# Designing a nanobody against a four-helix bundle

A phenylalanine sits on one helix of the target, a four-helix bundle protein from Bacteroidota. With a neighboring tryptophan and several isoleucines, it forms a hydrophobic patch bordered mostly by acidic side chains. Our binder is a nanobody directed at this site.

Target sequence: MAYSDFNEKYRNRTKKFAVDIIRFYVDNCKNTDELKIIGKQLLRSGTSVAANFRAFTRGRSEAERFSKLCIVLEEADETEFWFEIIDEAELMEKSKFSHITNEAQELVKIFSTTRAKMKSNDLR

Starting nanobody: QVQLVESGGGLVQAGGSLRLSCAASGSIASILLIGWYRQAPGKQRELVAAISNRDRKAYADSVKGRFTLSRDNAKNTVYLQMNSLKPEDTAVYYCNVLTRGRYWGQGTQVTVSS

This is the structural model for those sequences.
């Protein structure tokens, strides 16, 4: 996949991920104090994935791109963590969010590989 | 089974500060999330703050900016620093693990006078 195709594909995919989390929040996270609190964390971390991937595609140096990709990975992992808490605390049916959790896991796998390739010569 | 015990409550004037402690009988490093709840008389128990084993923190809007969570894994203790206290913060405060059953201890009373 050419770099421009990769950037466009995952810019769109991370944007959809953020929109899915926004809709999940609006639809599910205003009913109880636990979901209000956790939902705001999901909203922050999930939208940060998209915002920082967009910044990655516009990075001016490999060091800047690497730094942004690290943030993308951290925020995707945090998004998955808060859904794990929702599941373990039994705050709602897993079917309401499992598709978002699955996508977060896939994005972490993809971007971990990308980060490893960028770090291959221990320079950044 | 890790047991959690709350302490540090008391009587304080509005604008004052208190630090609550949640001491565990074992390691807190494996506990995904520890929450601070409060229950005022005649009200439902509410989650006001939570801290993860990755040191991620979440706060209810009513306490954000005034309450601060921290953890000390060496002491197996989570702290809730409560600043700029208001009479509305008067409640029994509890700590609990969300992945454990809903057993609630005695809690620690916080009373904020005007």
């Amino acid at each position: 996949m050419a770099y421009s195709d990769f950037n466009e594909k995952y810019r769109n995919r991370t944007k959809k991920f953020a929109v899915d989390i926004i809709r999940f929040y609006v639809d599910n996270c205003k009913n109880t104090d636990e979901l209000k609190i956790i939902g705001k964390q999901l909203l922050r971390s999930g939208t940060s994935v998209a915002a920082n991937f967009r910044a990655f595609t516009r990075g001016r140096s490999e060091a800047e791109r690497f730094s942004k990709l690290c943030i993308v990975l951290e925020e995707a992992d945090e998004t998955e963590f808060w859904f794990e808490i929702i599941d373990e605390a039994e705050l709602m049916e897993k079917s309401k969010f499992s598709h978002i959790t699955n996508e977060a896991q896939e994005l972490v796998k993809i971007f971990s590989t990308t980060r490893a390739k960028m770090k291959s010569n221990d320079l950044r | 089974q890790v047991q959690l015990v709350e302490s540090g409550g008391g009587l304080v004037q509005a604008g004052g500060s208190l630090r609550l402690s949640c001491a565990a009988s074992g390691s807190i490093a494996s506990i995904l999330l520890i929450g601070w709840y409060r229950q005022a008389p005649g009200k439902q128990r509410e989650l006001v703050a939570a801290i993860s084993n990755r040191d991620r923190k979440a706060y209810a809007d009513s306490v954000k900016g005034r309450f601060t969570l921290s953890r000390d894994n060496a002491k197996n203790t989570v702290y809730l620093q409560m600043n700029s206290l208001k009479p509305e913060d008067t409640a029994v405060y509890y700590c609990n693990v969300l992945t454990r059953g809903r057993y609630w201890g005695q809690g620690t009373q916080v009373t904020v006078s005007s």

Numbering is sequential along each chain and follows no antibody scheme. All structures and binding outcomes here are computer predictions, not measurements.

The phenylalanine is target F81. At the start, the binder's CDR2 loop meets F81, E78 and Q41, while CDR1 lies against I85 and E88. In the binder's framework, L47 and A60 cover target I37, and D61 pairs with target K40. Each step mutates the best design so far and is compared with it.

## Step 1: R54→P

Binder R54, in CDR2, only grazes target F81. Proline here is predicted to impair binding, and the mutation is dropped. The variant has no reliable docked structure. Since proline restricts the backbone and lacks an amide hydrogen, it may distort the loop.

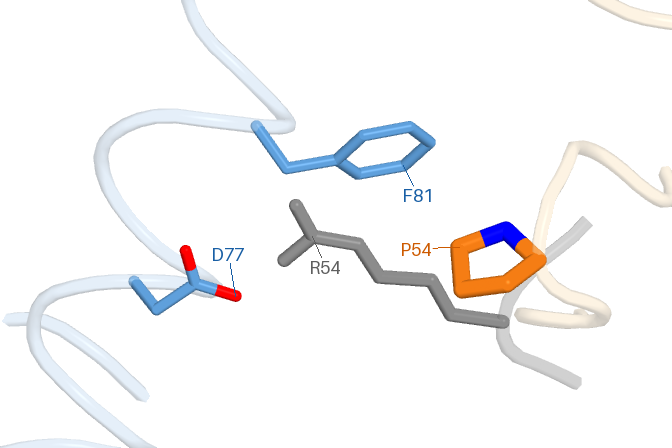
R54→P near target D77 and F81, with the old side chain in gray, the new one in orange and target residues in blue. Dashes in these pictures mark polar contacts in a single prediction; the text follows the consensus of the predictions, so the two can differ.

## Step 2: S52→R

Binder S52, also in CDR2, rests against target F81. With arginine, predicted affinity is lower, so serine stays. No dependable binding mode emerges, perhaps because a long, charged side chain has too little room beside the ring.

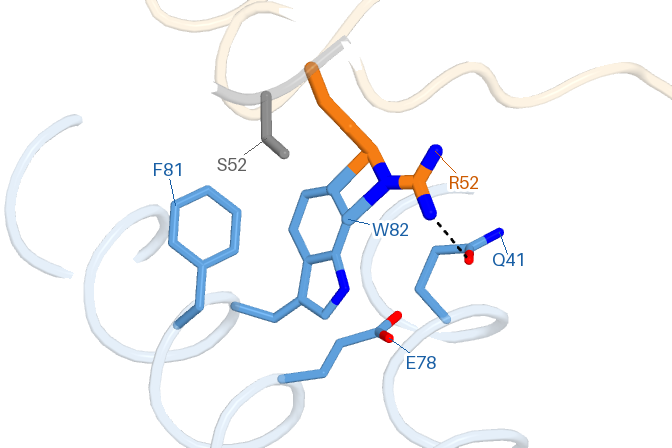
S52→R among target Q41, E78, F81 and W82.

## Step 3: L32→M

In CDR1, binder L32 contacts target I85 and E88. Methionine is computed to be favorable and is carried forward. It keeps those contacts and also reaches F81, plausibly because its unbranched, flexible chain can follow the helix surface.

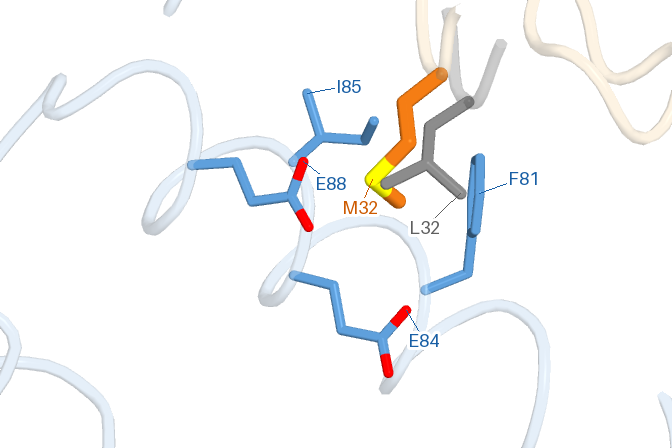
L32→M beside target F81, I85 and E88.

## Step 4: R54→Y

In the M32 design, binder R54 lies against target F81 and forms a salt bridge with D77. Tyrosine is predicted to impair binding severely and is discarded. The complex can no longer be modelled with confidence. Both tyrosine and proline remove a flexible, positive side chain, which may be what this acidic border favors.

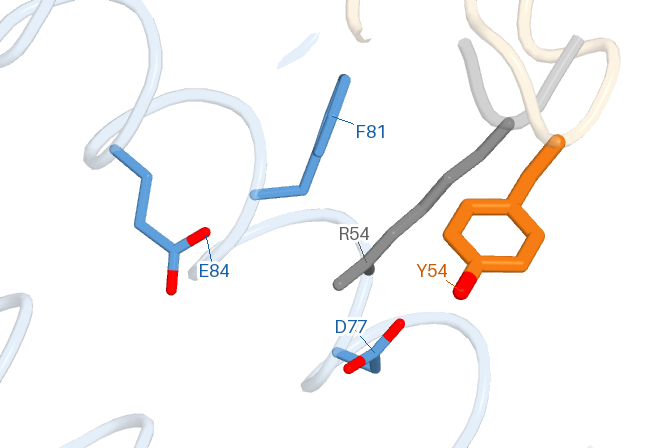
R54→Y near target D77, F81 and E84.

## Step 5: S52→L and R56→F

Two CDR2 residues change together. Binder S52 touches target F81, while R56 pairs with D77 and lies along E78, F81 and W82. Predicted affinity falls sharply, and neither mutation is kept. The variant finds no convincing placement. Crowding around F81 is plausible, but we cannot assign it to either mutation.

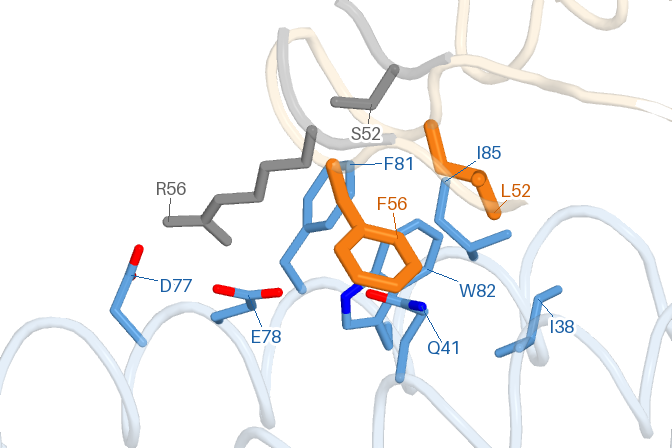
S52→L and R56→F laid onto the earlier design's pose, near target D77, E78, F81 and W82.

## Step 6: R56→L

Now binder R56 changes alone, from the same contacts with target D77, E78, F81 and W82. Predicted binding is essentially unchanged, and arginine remains. Leucine gives up the D77 salt bridge but still meets the other residues. This suggests that much of arginine's contribution comes from its hydrocarbon stem, or that leucine's packing offsets the lost charge.

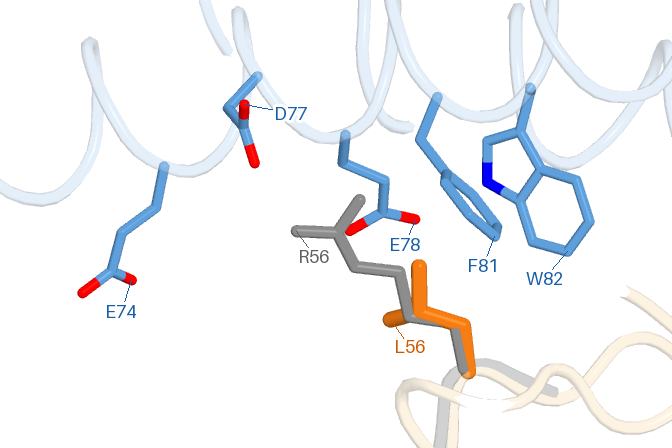
R56→L with target D77, E78, F81 and W82.

## Step 7: M32→A

Binder M32 spans target F81, I85 and E88. Trimming it to alanine is computed to be about neutral, so M32 stays. Alanine only brushes I85 and E88. The reach to F81 therefore seems dispensable, which weakens the packing explanation offered in step 3.

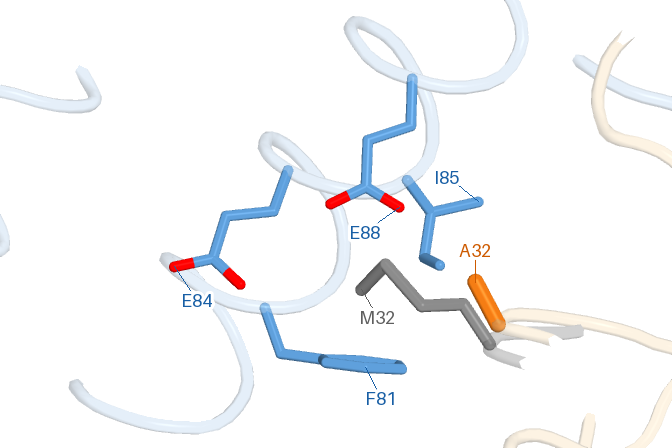
M32→A beside target F81, I85 and E88.

## Step 8: A58→V

Binder A58, in CDR2, sits against target Q41. Valine is computed to be strongly unfavorable and is set aside. No trustworthy complex results. Valine branches close to the backbone, so its added methyl groups may have nowhere to go in a tight space.

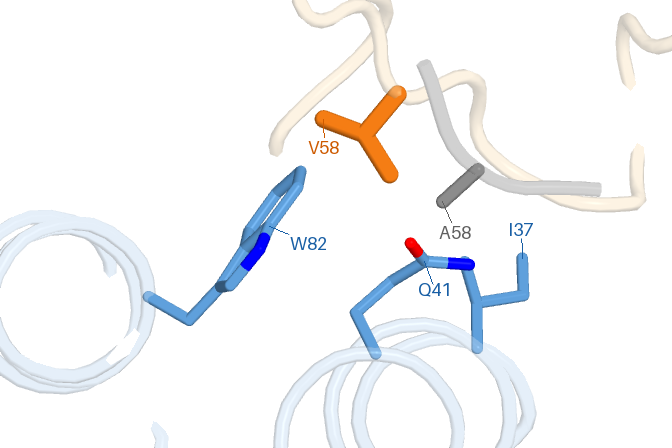
A58→V near target I37, Q41 and W82.

## Step 9: S52→Y and R100→K

Binder S52 contacts target F81, and R100, in CDR3, forms a salt bridge with target E90. The pair of mutations gives much lower predicted affinity and is not retained. The binder's position becomes uncertain. Lysine preserves the charge, making the bulky tyrosine the likelier cause, although neither is tested alone.

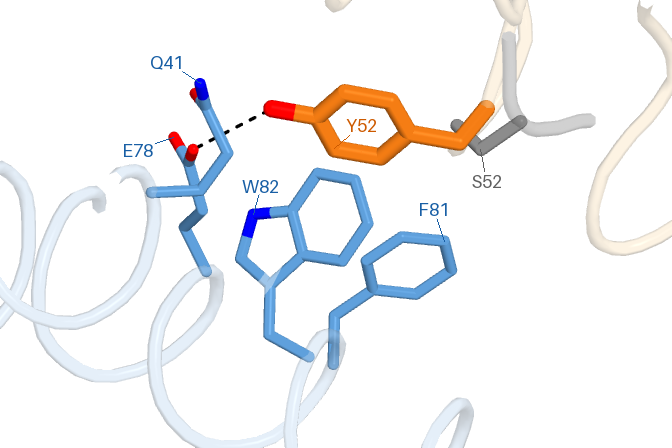
S52→Y among target Q41, E78, F81 and W82.

## Step 10: N53→R and Y59→R

These CDR2 residues make only glancing contact, binder N53 with target F81 and Y59 with I37. Two arginines are predicted to impair binding greatly, and both are dropped. There is no reliable structure to inspect, and the old contacts do not explain the loss. Adding positive charge near an acidic site is evidently not enough.

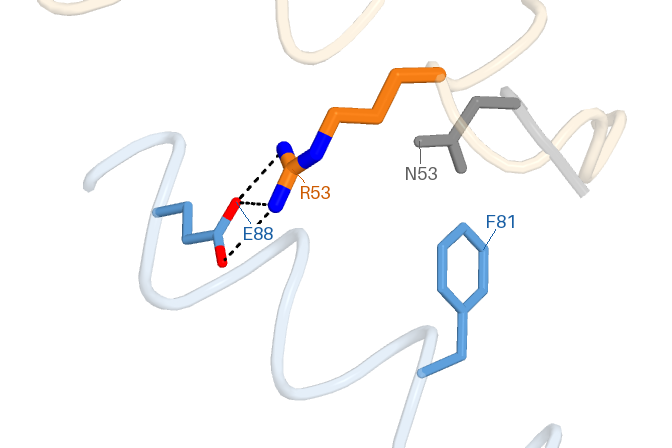
N53→R near target F81 and E88.

## Step 11: M32→P

Binder M32 still lies across target F81, I85 and E88. Proline is predicted to improve binding and joins the best design so far. It contacts only E88, so broader packing cannot explain the gain. Its ring may instead hold CDR1 in a suitable shape, which would fit alanine's showing that a long side chain is optional.

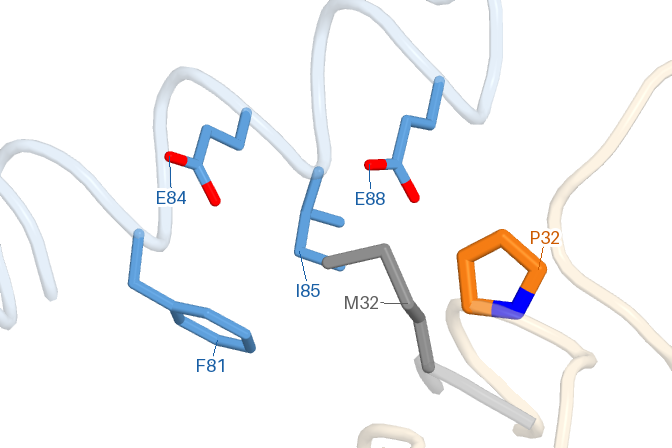
M32→P beside target F81, I85 and E88.

## Step 12: N53→T

Binder N53 sits at the fringe of target F81. Threonine makes little difference to predicted affinity, and asparagine stays for this step. The new side chain touches F81 just as lightly, while binder R100 stops packing against target E90. One small polar residue seems to serve about as well as the other.

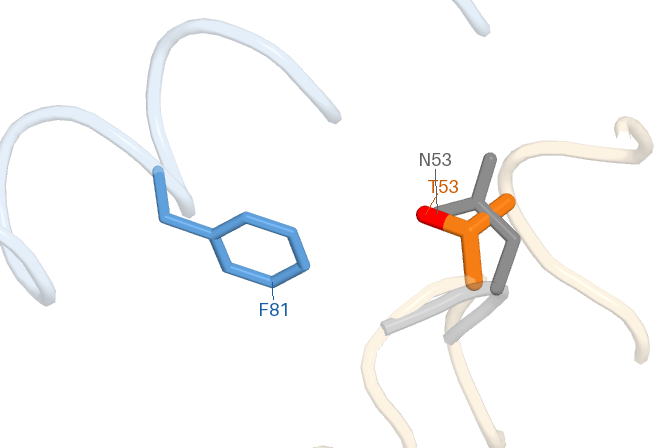
N53→T next to target F81.

## Step 13: S52→A

Binder S52 rests on target F81, and this mutation removes only its hydroxyl. Predicted affinity is higher, so alanine is carried forward. A52 contacts W82 and I85 as well as F81. Elsewhere, binder P32 gains target A89 and A58 gains I37, while R100 loses its salt bridge with E90.

A hydroxyl is costly to bury without a hydrogen-bond partner, and removing it probably lets the binder settle closer. A need for something small and nonpolar also fits the arginine, leucine and tyrosine variants.

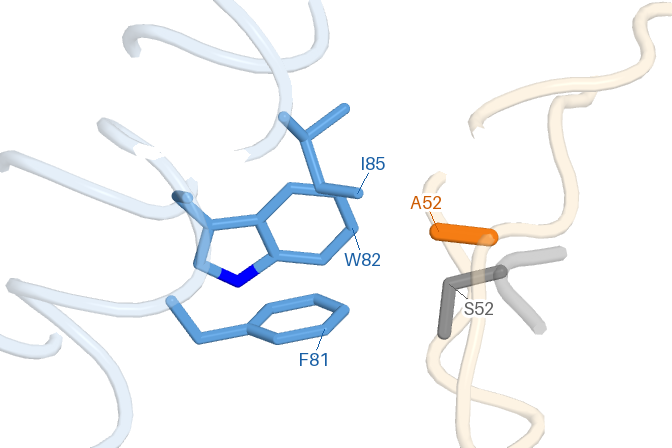
S52→A against target F81, W82 and I85.

## Step 14: A58→W

Binder A58 now touches target I37 and Q41. Tryptophan is computed to be highly unfavorable, and alanine is retained.

W58 contacts Q41, E78, F81 and W82 and hydrogen-bonds to E78, but the whole binder shifts. Binder R54 and R56 form new salt bridges with target E88 and E84, and L98 reaches I37. Meanwhile, the framework loses hydrogen bonds from Y37 to target E34 and from the L47 backbone to target D33. As with valine, the side chain appears too large, and its new contacts do not seem to repay the displacement.

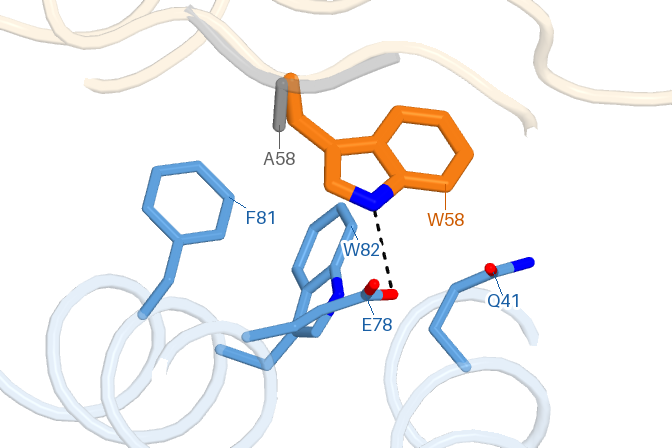
A58→W with target Q41, E78, F81 and W82, the old binder laid onto the new pose.

## Step 15: K57→R

Binder K57, in CDR2, skims target Q41 and W82. Arginine leaves predicted binding about level and is not adopted. It makes the same faint contacts, as we might expect when a peripheral residue keeps its charge.

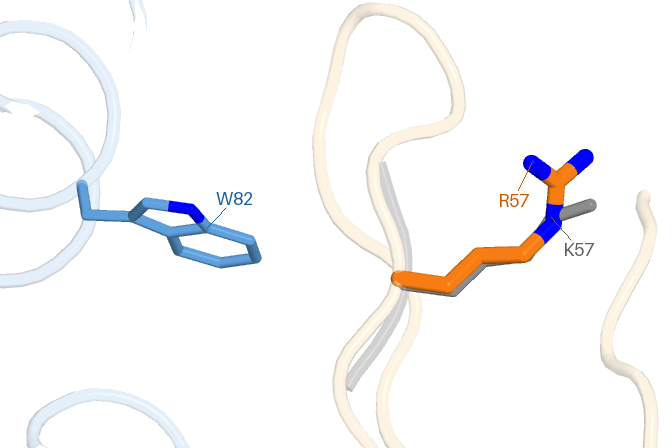
K57→R near target W82.

## Step 16: N53→T and Y59→I

Binder N53 now lightly touches target F81, I85 and E88, and Y59 grazes I37. Together the mutations are computed to be favorable, and both are kept. T53 brushes F81 and I85, and I59 remains at the edge of I37, so the contacts offer little explanation.

Both new residues are β-branched and might steady the strands and turn of CDR2. Threonine alone was neutral in step 12, which hints at a role for I59, but that comparison preceded S52→A and does not settle the credit.

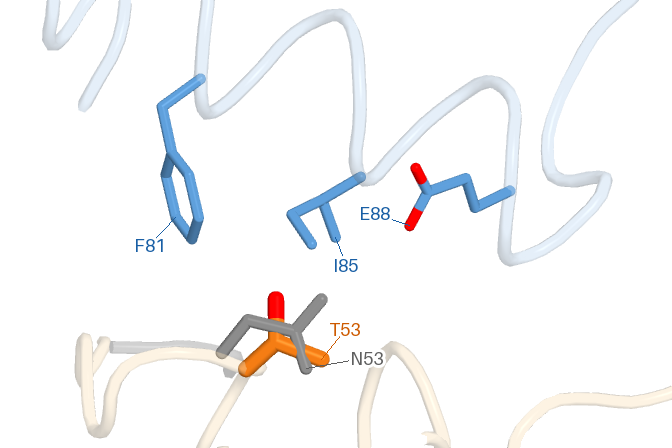
N53→T near target F81, I85 and E88.

## Step 17: P32→K and R100→N

Binder P32 lies against target E88 and A89, while R100 no longer has a consistent partner. This combination is predicted to impair binding and is discarded.

K32 forms a salt bridge with E88, and N100 makes no lasting contact. Binder L33 gains target W82 and Y37 packs against E34, but A52 loses W82 and L47 loses its hold on D33. Binder E46 also approaches target D33, a like charge. Losing proline's rigidity may alter how the binder sits, though the asparagine could contribute too.

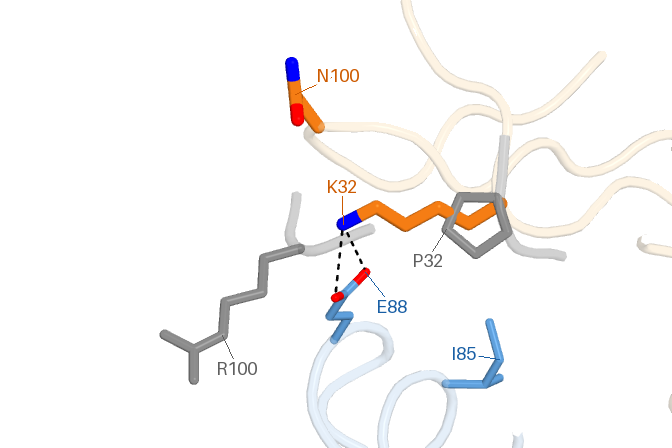
P32→K and R100→N with target I85 and E88, the old binder laid onto the new pose.

## Step 18: T99→S

Binder T99, in CDR3, has no persistent contact with the target. Serine is computed to be roughly neutral, so threonine stays. S99 just reaches target A89, and binder R54 pairs with D77. Neither contact appears to add much.

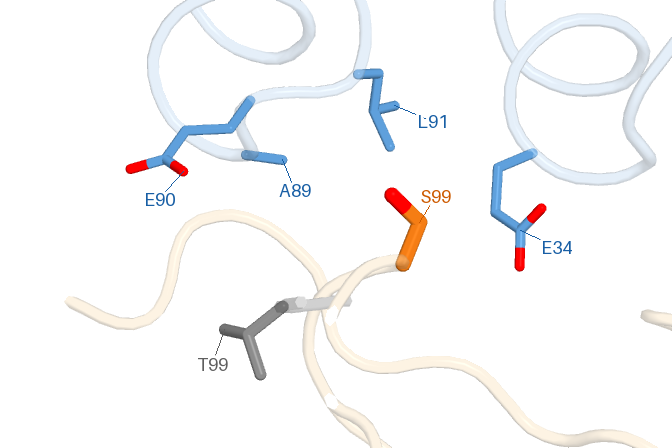
T99→S near target E34, A89, E90 and L91, the old binder laid onto the new pose.

## Step 19: R56→H

Binder R56 pairs with target D77 and lies against F81 and W82. With histidine, predicted affinity is lower, and arginine is kept. H56 contacts E78, F81 and W82, while binder R54 takes up a salt bridge with D77 and T99 meets A89. Leucine lost the same charge without penalty in an earlier design, so histidine's rigid, polar ring may simply suit the aromatic patch less well than an aliphatic chain.

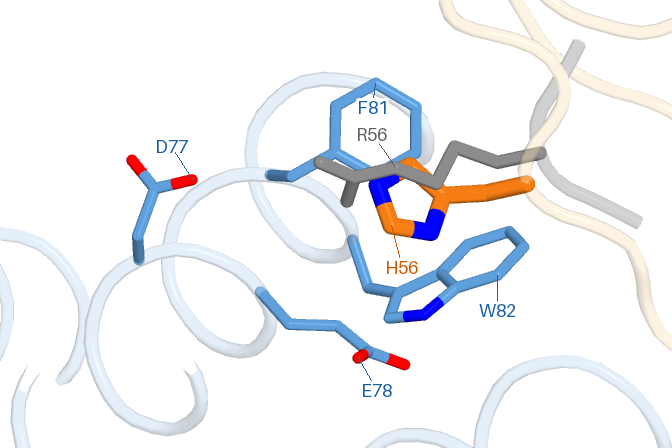
R56→H with target D77, E78, F81 and W82.

## The final design

The best design overall comes from step 16 and carries L32→P, S52→A, N53→T and Y59→I. Its predicted binding is far better than that of the starting nanobody, and its interface is modelled with confidence.

Final sequence: QVQLVESGGGLVQAGGSLRLSCAASGSIASIPLIGWYRQAPGKQRELVAAIATRDRKAIADSVKGRFTLSRDNAKNTVYLQMNSLKPEDTAVYYCNVLTRGRYWGQGTQVTVSS

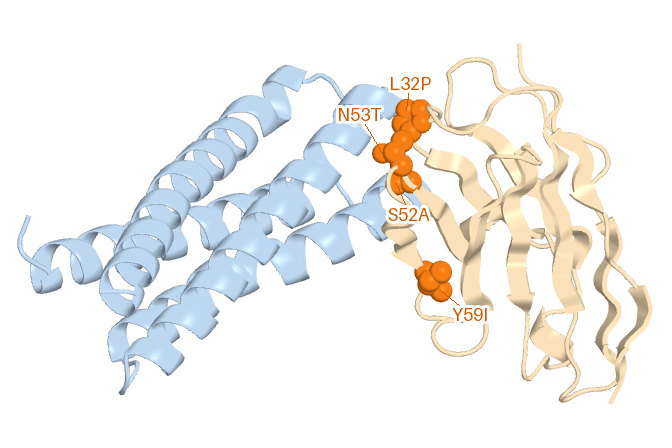
The final complex, with the target in pale blue, the binder in pale orange and side chains that differ from the start as orange spheres.

## What this target wants from a binder

The predictions favor a close fit over target F81, W82 and I85, supported by binder L33 and by alanines at binder positions 52 and 58. They favor arginine at 54, and an aliphatic stretch at 56, supplied by arginine or leucine. Proline does best at 32, beside target E88 and A89. Threonine at 53 and isoleucine at 59 are favored as a pair.

On the other helix, the modelled interface rests on binder Y37 hydrogen-bonding to target E34, L47 covering D33, E34 and I37, and D61 pairing with K40. Binder L98 and R102 also engage E34. None of these binder residues is mutated here, so their importance is inferred from the structures.

The predictions argue against bulk at binder positions 52 and 58, proline or tyrosine at 54, and histidine at 56. They also caution against trading the framework's hydrogen bonds for new salt bridges. On this site, computed affinity seems to depend more on fit than on added charge.